Nanobody substitutions against a CARD domain-containing protein

The target is a CARD domain-containing protein from Percomorphaceae.

Target sequence: TSEEDRPIRRLRVSLVDELEEQIDSLLEVLVTQEVFTRDDREDVLGHPGCRGRVRKVLDILECKGEEAAQLFLSIKSHHQVSNERCSIF

Starting nanobody (VHH) sequence: EVQLVESGGGLVQPGRSLTLSCAASGFISESTLMGWYRQAPGKQRELVAAIGRVLTYYADSVKGRFTISRDNAKNSIYLQMNSLRPEDTALYYCARISLRRHGISHVWGQGTQVTVSS

Here is the predicted structure of the unmutated complex.
């Protein structure tokens, strides 16, 4: 695939900013929808920083391929934050 | 082991509709991620729509025109294709999609041809 067809790579900086506060709740949705495995969840939660967790989610999606990225963006666009878990407190 | 059989393709005029069906033999749960792909001559196979437990996905080129659905009792998924255009002409494949830690694997059907032509 061409580099212009990789939305995660192209949008990485804005996604880290956008998802920082909601990353833990979004991760649970990704696992429930079977886009992420339970091992993927453990890998992400091993990062103590919110931005680091977003970056790990994005790294995992790039390893899974463009189809996984497309599914993720669809999930993200419909996700509503109801439990804010990734904060400084 | 799952086997997938597509049906419902054909030759239609632009603006018309078709419904594609995909029957699975073997185990498919309601949370199994399934999709419709298409491949036009000389192009790579692309994901058109996908359906999981509550997830639906549509490629930008088909949003608003195509609808994926699932009938768990019949172990089947469907693609309703409305407002068909010549650029929708392709061999359409049903697939089971399995996301692994380091990639995606598919179980493919044989495909059903959709041709949109005046």
């Amino acid at each position: 695939t061409s580099e212009e067809d990789r939305p995660i790579r192209r949008l990485r900086v804005s996604l880290v900013d956008e998802l920082e506060e909601q990353i833990d709740s979004l991760l649970e949705v990704l696992v429930t929808q079977e886009v992420f495995t339970r091992d993927d969840r453990e890998d992400v939660l091993g990062h103590p920083g919110c931005r680091g967790r977003v970056r790990k989610v994005l790294d995992i999606l790039e390893c899974k391929g463009e189809e996984a990225a497309q599914l993720f963006l669809s999930i993200k666009s419909h996700h509503q934050v109801s439990n804010e878990r990734c904060s400084i407190f | 082991e799952v086997q997938l059989v597509e049906s419902g393709g054909g030759l239609v005029q632009p603006g018309r509709s078709l419904t594609l069906s995909c029957a699975a033999s073997g185990f498919i749960s309601e949370s199994t991620l399934m999709g419709w792909y298409r491949q036009a001559p000389g192009k790579q196979r692309e994901l058109v729509a996908a359906i999981g437990r509550v997830l639906t996905y549509y490629a930008d080129s088909v949003k608003g025109r195509f609808t994926i659905s699932r009938d768990n009792a019949k172990n089947s998924i469907y693609l309703q294709m409305n407002s068909l255009r010549p650029e929708d002409t392709a061999l359409y494949y049903c697939a089971r999609i399995s996301l692994r830690r380091h990639g995606i694997s598919h179980v493919w059907g044989q495909g059903t041809q959709v041709t949109v032509s005046s």

Every structure here is computed, and every statement about binding is a prediction from a modeled interface rather than a measurement.

1. Y57->I, in the nanobody's CDR2, lowers predicted affinity. The tyrosine lies against Q70, L71 and S74 on a target helix, whereas the mutant cannot be placed on the target with confidence. Losing the broad aromatic face may be costly in this background, but there are no reliable new contacts to confirm that. The starting design remains the parent sequence.

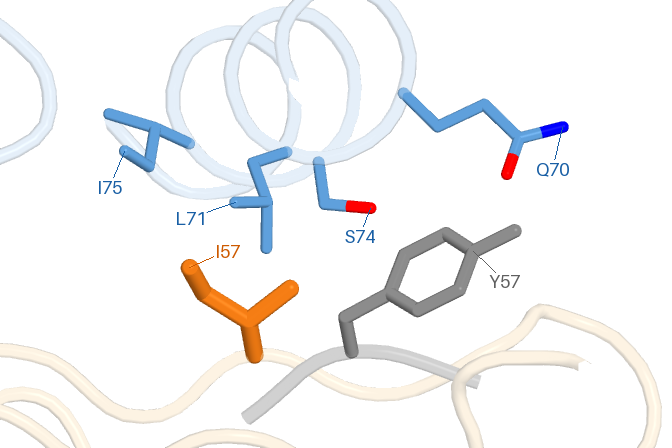
Y57->I beside target Q70, L71, S74 and I75, with the old side chain in gray, the new one in orange and target residues in blue. In every panel, a dashed line is a polar contact in that particular model; the text follows the consensus of the predictions, so the two can differ.

2. With H106->K in CDR3, predicted affinity is about the same. The histidine's hydrogen bond to target E67 becomes a salt bridge, and binder L55 picks up contact with target L71. A charged pair must shed water to form, which may leave it little advantage over an existing hydrogen bond. The substitution is not kept.

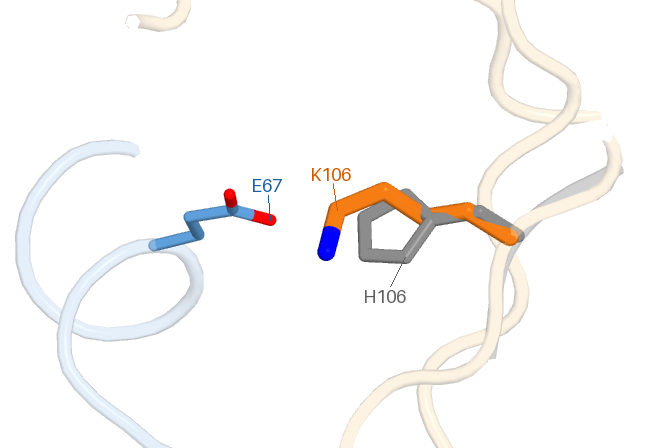
H106->K shown with target E67.

3. The CDR3 pair L99->I/R101->Y is expected to hurt binding. In the parent sequence, L99 rests against target V35 and A68, and R101 forms salt bridges with target D40 and D43. The mutant has no dependable pose and is dropped. Tyrosine cannot supply arginine's charge, and isoleucine branches closer to the backbone than leucine, so either substitution could be responsible.

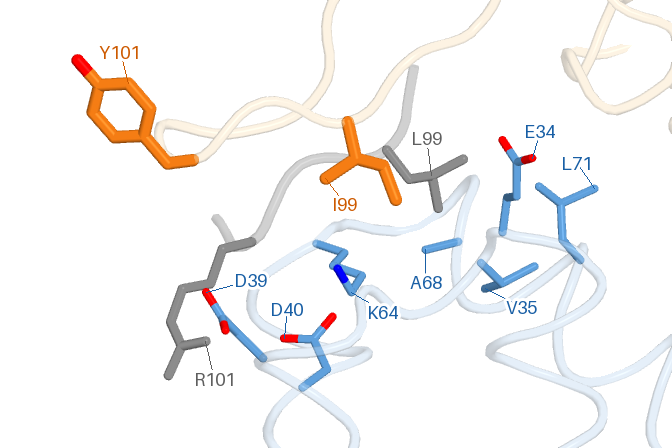
L99->I/R101->Y laid onto the parent's pose, near target V35, D39, D40 and A68.

4. Predicted affinity decreases for A50->L/L55->I/Y57->E, all in CDR2. Beforehand, binder A50 grazes target L71, binder L55 contacts target I75 and makes a backbone hydrogen bond to Q33, and binder Y57 covers target Q70, L71 and S74. The mutant's placement is uncertain. A carboxylate beside the hydrophobic L71 is a plausible liability, though its effect cannot be separated from the others. The parent sequence stands.

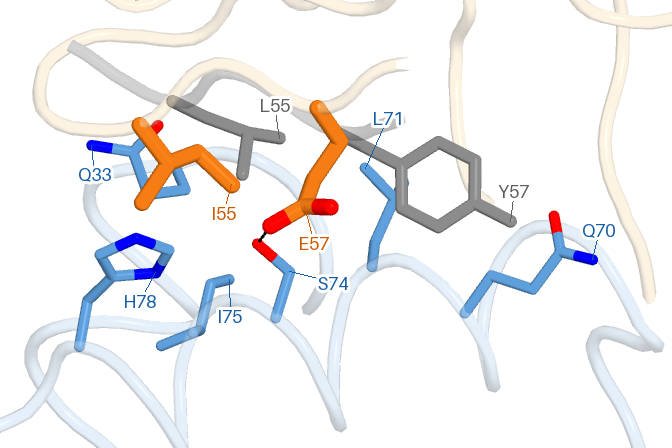
Y57->E and L55->I with target Q33, Q70, L71, S74 and I75.

5. H106->R in CDR3 leaves predicted affinity essentially unchanged. Like lysine, arginine turns the hydrogen bond with target E67 into a salt bridge. While histidine already engages that glutamate, a full positive charge seems to add little, and the parent sequence retains H106.

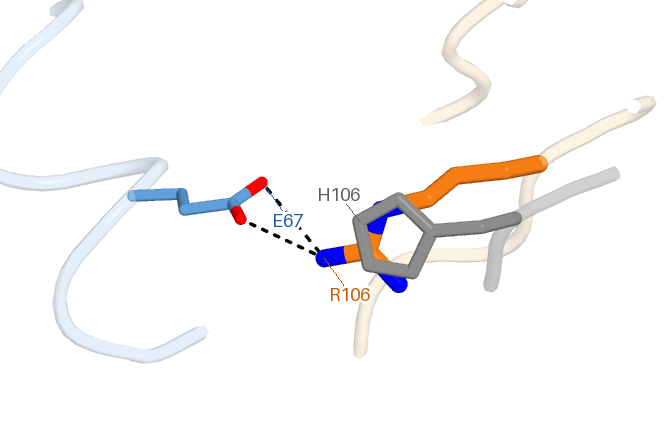
H106->R next to target E67.

6. V54->G/Y57->I in CDR2 is predicted to be roughly neutral. Glycine gives up the valine's marginal contact with target Q33, and I57 reaches target L71 and S74 but not Q70. Binder T56 loses its backbone hydrogen bond to target S74, while binder L55 gains contact with target Q33. Since Y57->I alone is unfavorable, glycine appears to compensate, perhaps by letting the loop adjust. Neither substitution is carried forward.

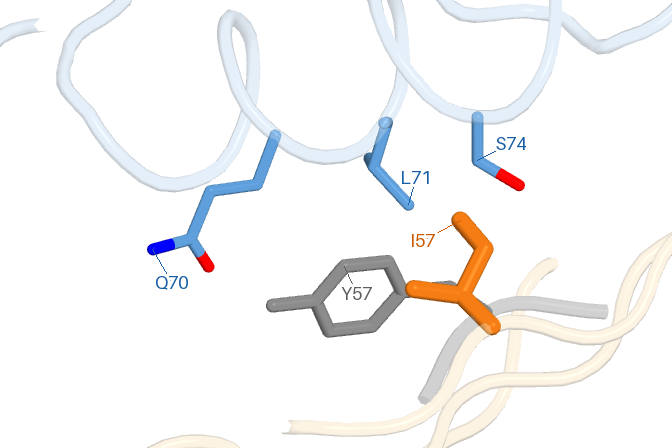
The Y57->I substitution facing target Q70, L71 and S74.

7. V54->N in CDR2 makes no appreciable difference to predicted affinity. Asparagine only brushes target Q33, as valine does, so its amide apparently finds no useful partner. Binder L55 again settles against Q33 without evident benefit, and the parent sequence stays as it is.

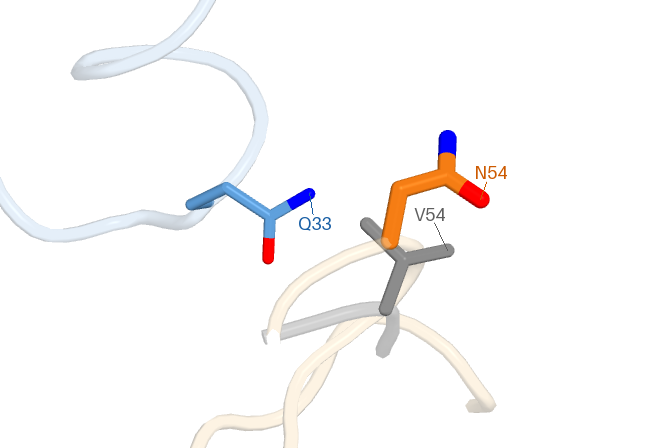
V54->N near target Q33.

8. With V54->Y in CDR2, predicted affinity rises. Where valine hardly meets target Q33, tyrosine lies against target V29 and T32 and makes a backbone hydrogen bond to Q33. Binder S31 also gains a backbone hydrogen bond to Q33, binder L55 contacts the same residue, and framework L47 meets target E67. The long aromatic side chain probably reaches surface that the smaller residues cannot. This mutant becomes the parent sequence.

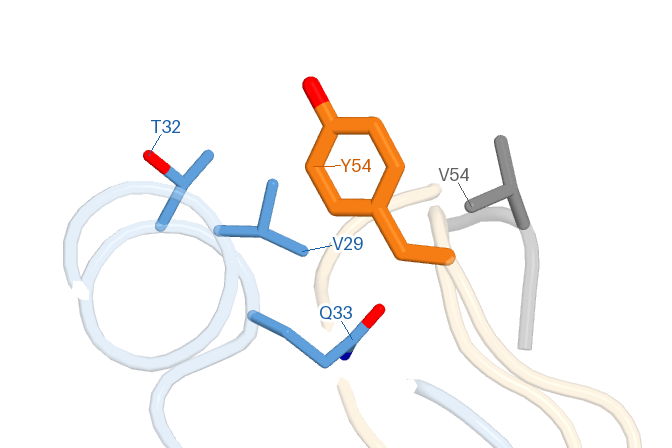
V54->Y with target V29, T32 and Q33, the earlier binder laid onto the mutant's pose.

9. G103->Q in CDR3 is predicted to destabilize the complex severely. The glycine sits just within reach of target C63 and K64, and the glutamine mutant yields no trustworthy pose. There may be little room for a side chain here, or the loop may need backbone angles that glycine adopts most easily. G103 stays.

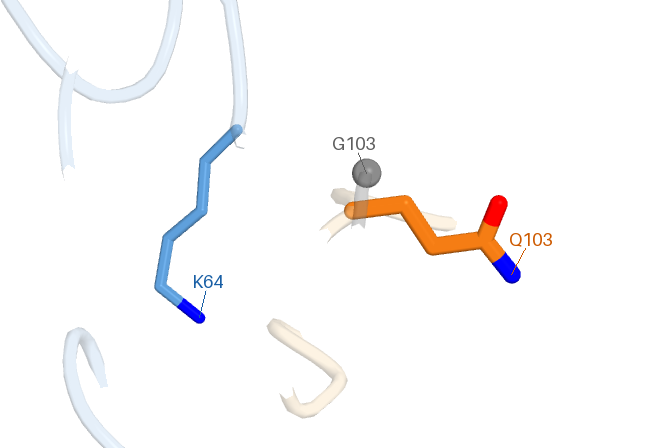
G103->Q beside target K64.

10. L99->F in CDR3 is expected to enhance affinity. Phenylalanine keeps the leucine's contacts with target V35 and A68 and extends to K64 and L71, although binder I104 loses touch with A68. The ring seems to fill this largely hydrophobic patch more completely, and even a lysine offers nonpolar surface along its stem. F99 joins Y54 in the parent sequence.

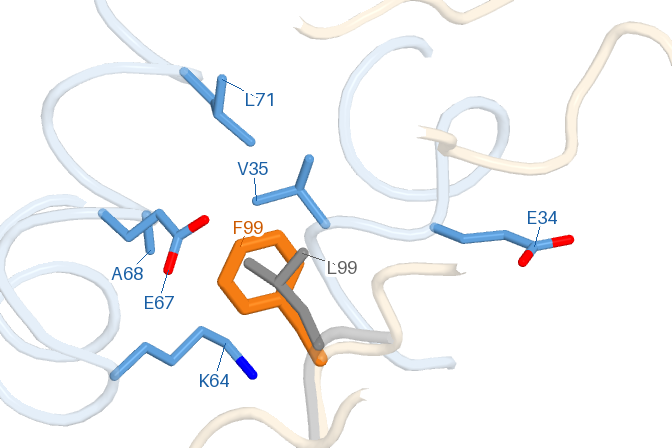
L99->F among target V35, K64, A68 and L71.

11. Predicted affinity falls sharply with G52->L in CDR2. Glycine makes only glancing contact with target Q33, and the mutant cannot be positioned reliably, so contacts do not settle the cause. A branched, nonpolar side chain may suit this spot beside a polar amide poorly, at least with Y54 in the same loop. It is discarded.

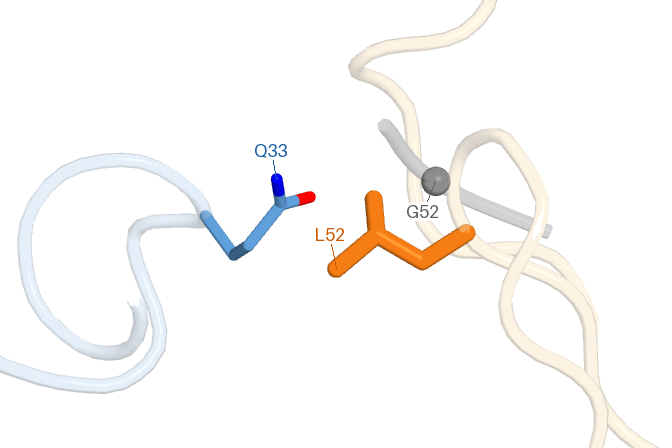
G52->L shown with target Q33.

12. S31->Y/L55->Y, in CDR1 and CDR2 respectively, is expected to reduce affinity greatly. Binder position 31 trades its backbone hydrogen bond to target Q33 for contact with T32. Y55 still meets target Q33 and I75 but lacks the leucine's contact with L71. Binder Y54 also loses target V29 and its backbone hydrogen bond to Q33, suggesting that the added bulk unsettles the arrangement around that glutamine. The parent sequence is unchanged.

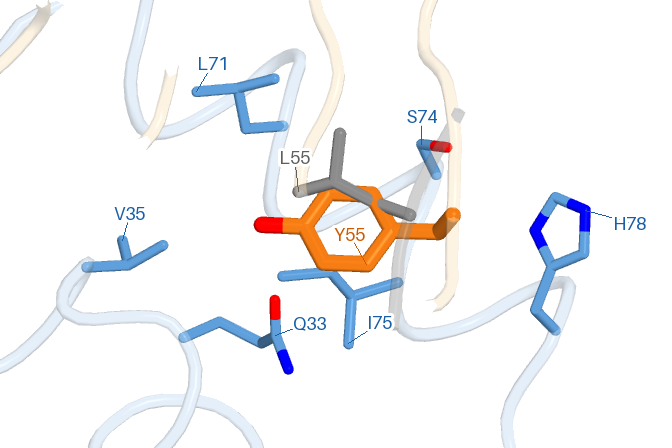
L55->Y amid target Q33, V35, L71 and I75.

13. The CDR2 mutant G52->M/R53->S/L55->I shows a large decrease in predicted affinity. Locally it looks reasonable: M52 contacts target Q33 and L71, and S53 hydrogen-bonds to Q33 in place of the arginine's backbone bond. However, I55 shifts from target Q33 and L71 to S74 while keeping I75, and binder Y54 loses target V29, T32 and its backbone bond to Q33. The new contacts may not repay that disruption, though no single substitution can be blamed. None is kept.

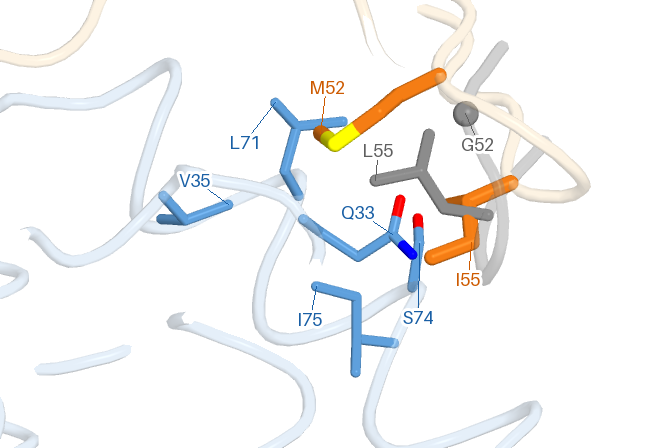
L55->I and G52->M with target Q33, L71, S74 and I75.

14. I97->R in CDR3 is expected to hurt binding badly. Isoleucine has no persistent target contact, whereas arginine forms a salt bridge with target E67, and binder Y54 adds contact with target Q33. These gains do not explain the result. Possibly I97 supports the nanobody's own loop structure, or a charge is costly to bury there. The parent sequence keeps isoleucine.

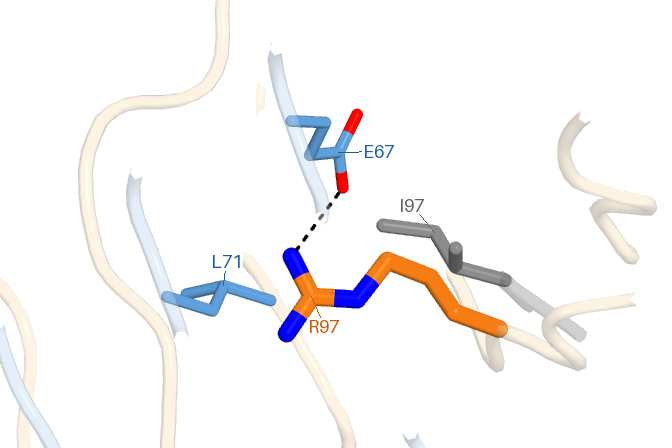
I97->R near target E67 and L71.

15. For R100->T/H106->R in CDR3, predicted affinity increases. Threonine preserves the backbone hydrogen bond to target K64, and binder R101 gains contact with target D39. H106 by now only skims target E67, so the R106 salt bridge restores a weakened link, which may explain the contrast with mutant 5. Removing the arginine at 100, close to the positive target K64, could also contribute. Both substitutions enter the parent sequence.

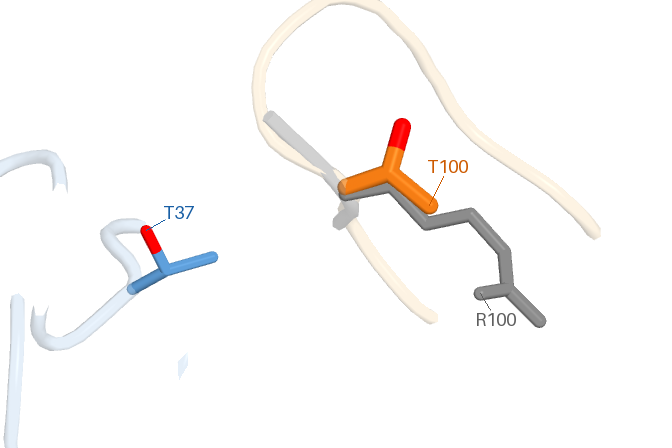
R100->T beside target T37.

16. Y57->I in CDR2, made on this parent sequence, causes a steep fall in predicted affinity. Isoleucine still contacts target Q70 and L71 but cannot make the hydrogen bond that tyrosine now forms with Q70. Binder Y54 also loses target T32 and its backbone bond to Q33, so the effect seems to spread along the loop. The mutant is set aside.

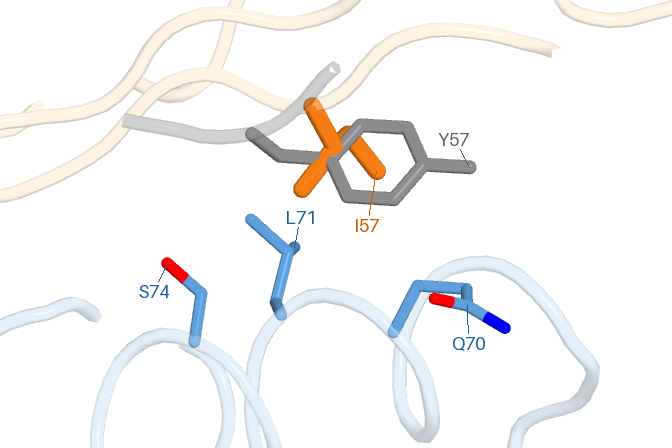
Y57->I alongside target Q70, L71 and S74.

17. G52->K/Y54->V/Y57->I in CDR2 is predicted to stabilize the complex. Where glycine scarcely reaches target Q33, lysine lies along it and hydrogen-bonds to its backbone. V54 gives up the tyrosine's contacts, and I57 keeps target Q70 and L71 without the hydrogen bond. Binder S31 and R53 lose their backbone bonds to Q33, and L55 loses contact with it too. In CDR3, however, F99 gains target E67, and H102 gains a backbone hydrogen bond to target D40 and a hydrogen bond to D43. One reading is that K52 takes over the hold on Q33 in an arrangement that seats CDR3 better, but the gain belongs to the combination. All three substitutions are carried forward.

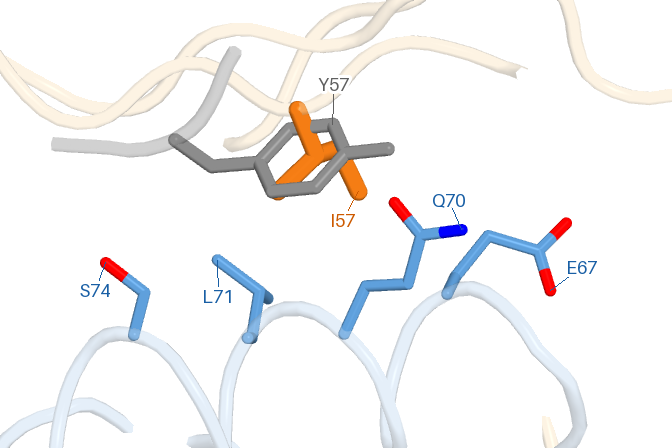
Y57->I with target E67, Q70, L71 and S74.

18. T100->R/H102->F/G103->A in CDR3 is expected to reduce affinity substantially. Position 100 keeps its backbone hydrogen bond to target K64. F102 loses the histidine's hydrogen bonds to target D40 and D43 and its contact with I60, and merely grazes C63. A103 lacks even the glycine's light contact with target C63 and K64. Binder R101 gains a salt bridge to target D39 and a backbone bond to K64, evidently too little to compensate. A nonpolar ring by the acidic patch is a likely cost, though the other substitutions may share the blame. The parent sequence is retained.

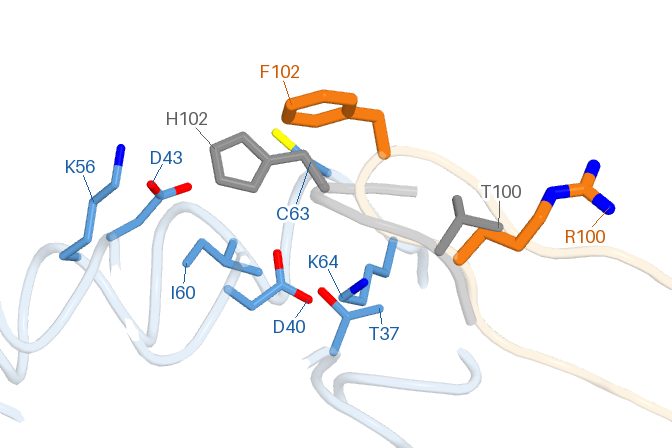
H102->F and T100->R with target T37, D40, D43, I60, C63 and K64.

The best design overall is mutant 17, with predicted affinity far above the starting design's and a confidently modeled interface. It carries G52->K/Y57->I/L99->F/R100->T/H106->R, with position 54 back at its original valine.

Final sequence: EVQLVESGGGLVQPGRSLTLSCAASGFISESTLMGWYRQAPGKQRELVAAIKRVLTIYADSVKGRFTISRDNAKNSIYLQMNSLRPEDTALYYCARISFTRHGISRVWGQGTQVTVSS

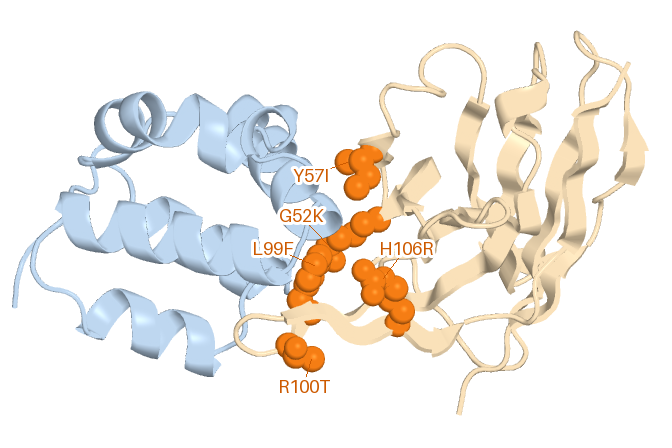
The whole final complex, with the target in pale blue, the binder in pale orange and side chains that differ from the start as orange spheres.

Against this target, the predictions favor a hydrophobic center with polar partners around it. Binder position 99 does best with phenylalanine over target V35, A68 and L71, the only retained substitution shown to raise predicted affinity by itself. Binder L33 and I57 add nonpolar cover for L71. Target E67 is held by a hydrogen bond from framework Y37, packing from binder L47, F99 and I104, and a salt bridge from binder R106, although that charge alone is neutral in the starting background.

At target D39, D40 and D43, the predictions favor basic or hydrogen-bonding side chains, here binder R101 and H102. Binder position 100 holds target K64 through a backbone bond, for which threonine suffices. Around target Q33, CDR2 is favored either with tyrosines at 54 and 57 or, in the best design, with K52 alongside V54 and I57.

The predictions argue against Y57->I on its own, leucine at binder position 52, arginine at 97 and glutamine in place of G103. They also disfavor combinations that put aromatic rings at 101 or 102, or that loosen the hold around target Q33 without adequate replacement. An added salt bridge does not guarantee higher predicted affinity, and CDR2 substitutions are best judged together, since the same one can be costly alone and part of the favored design in company.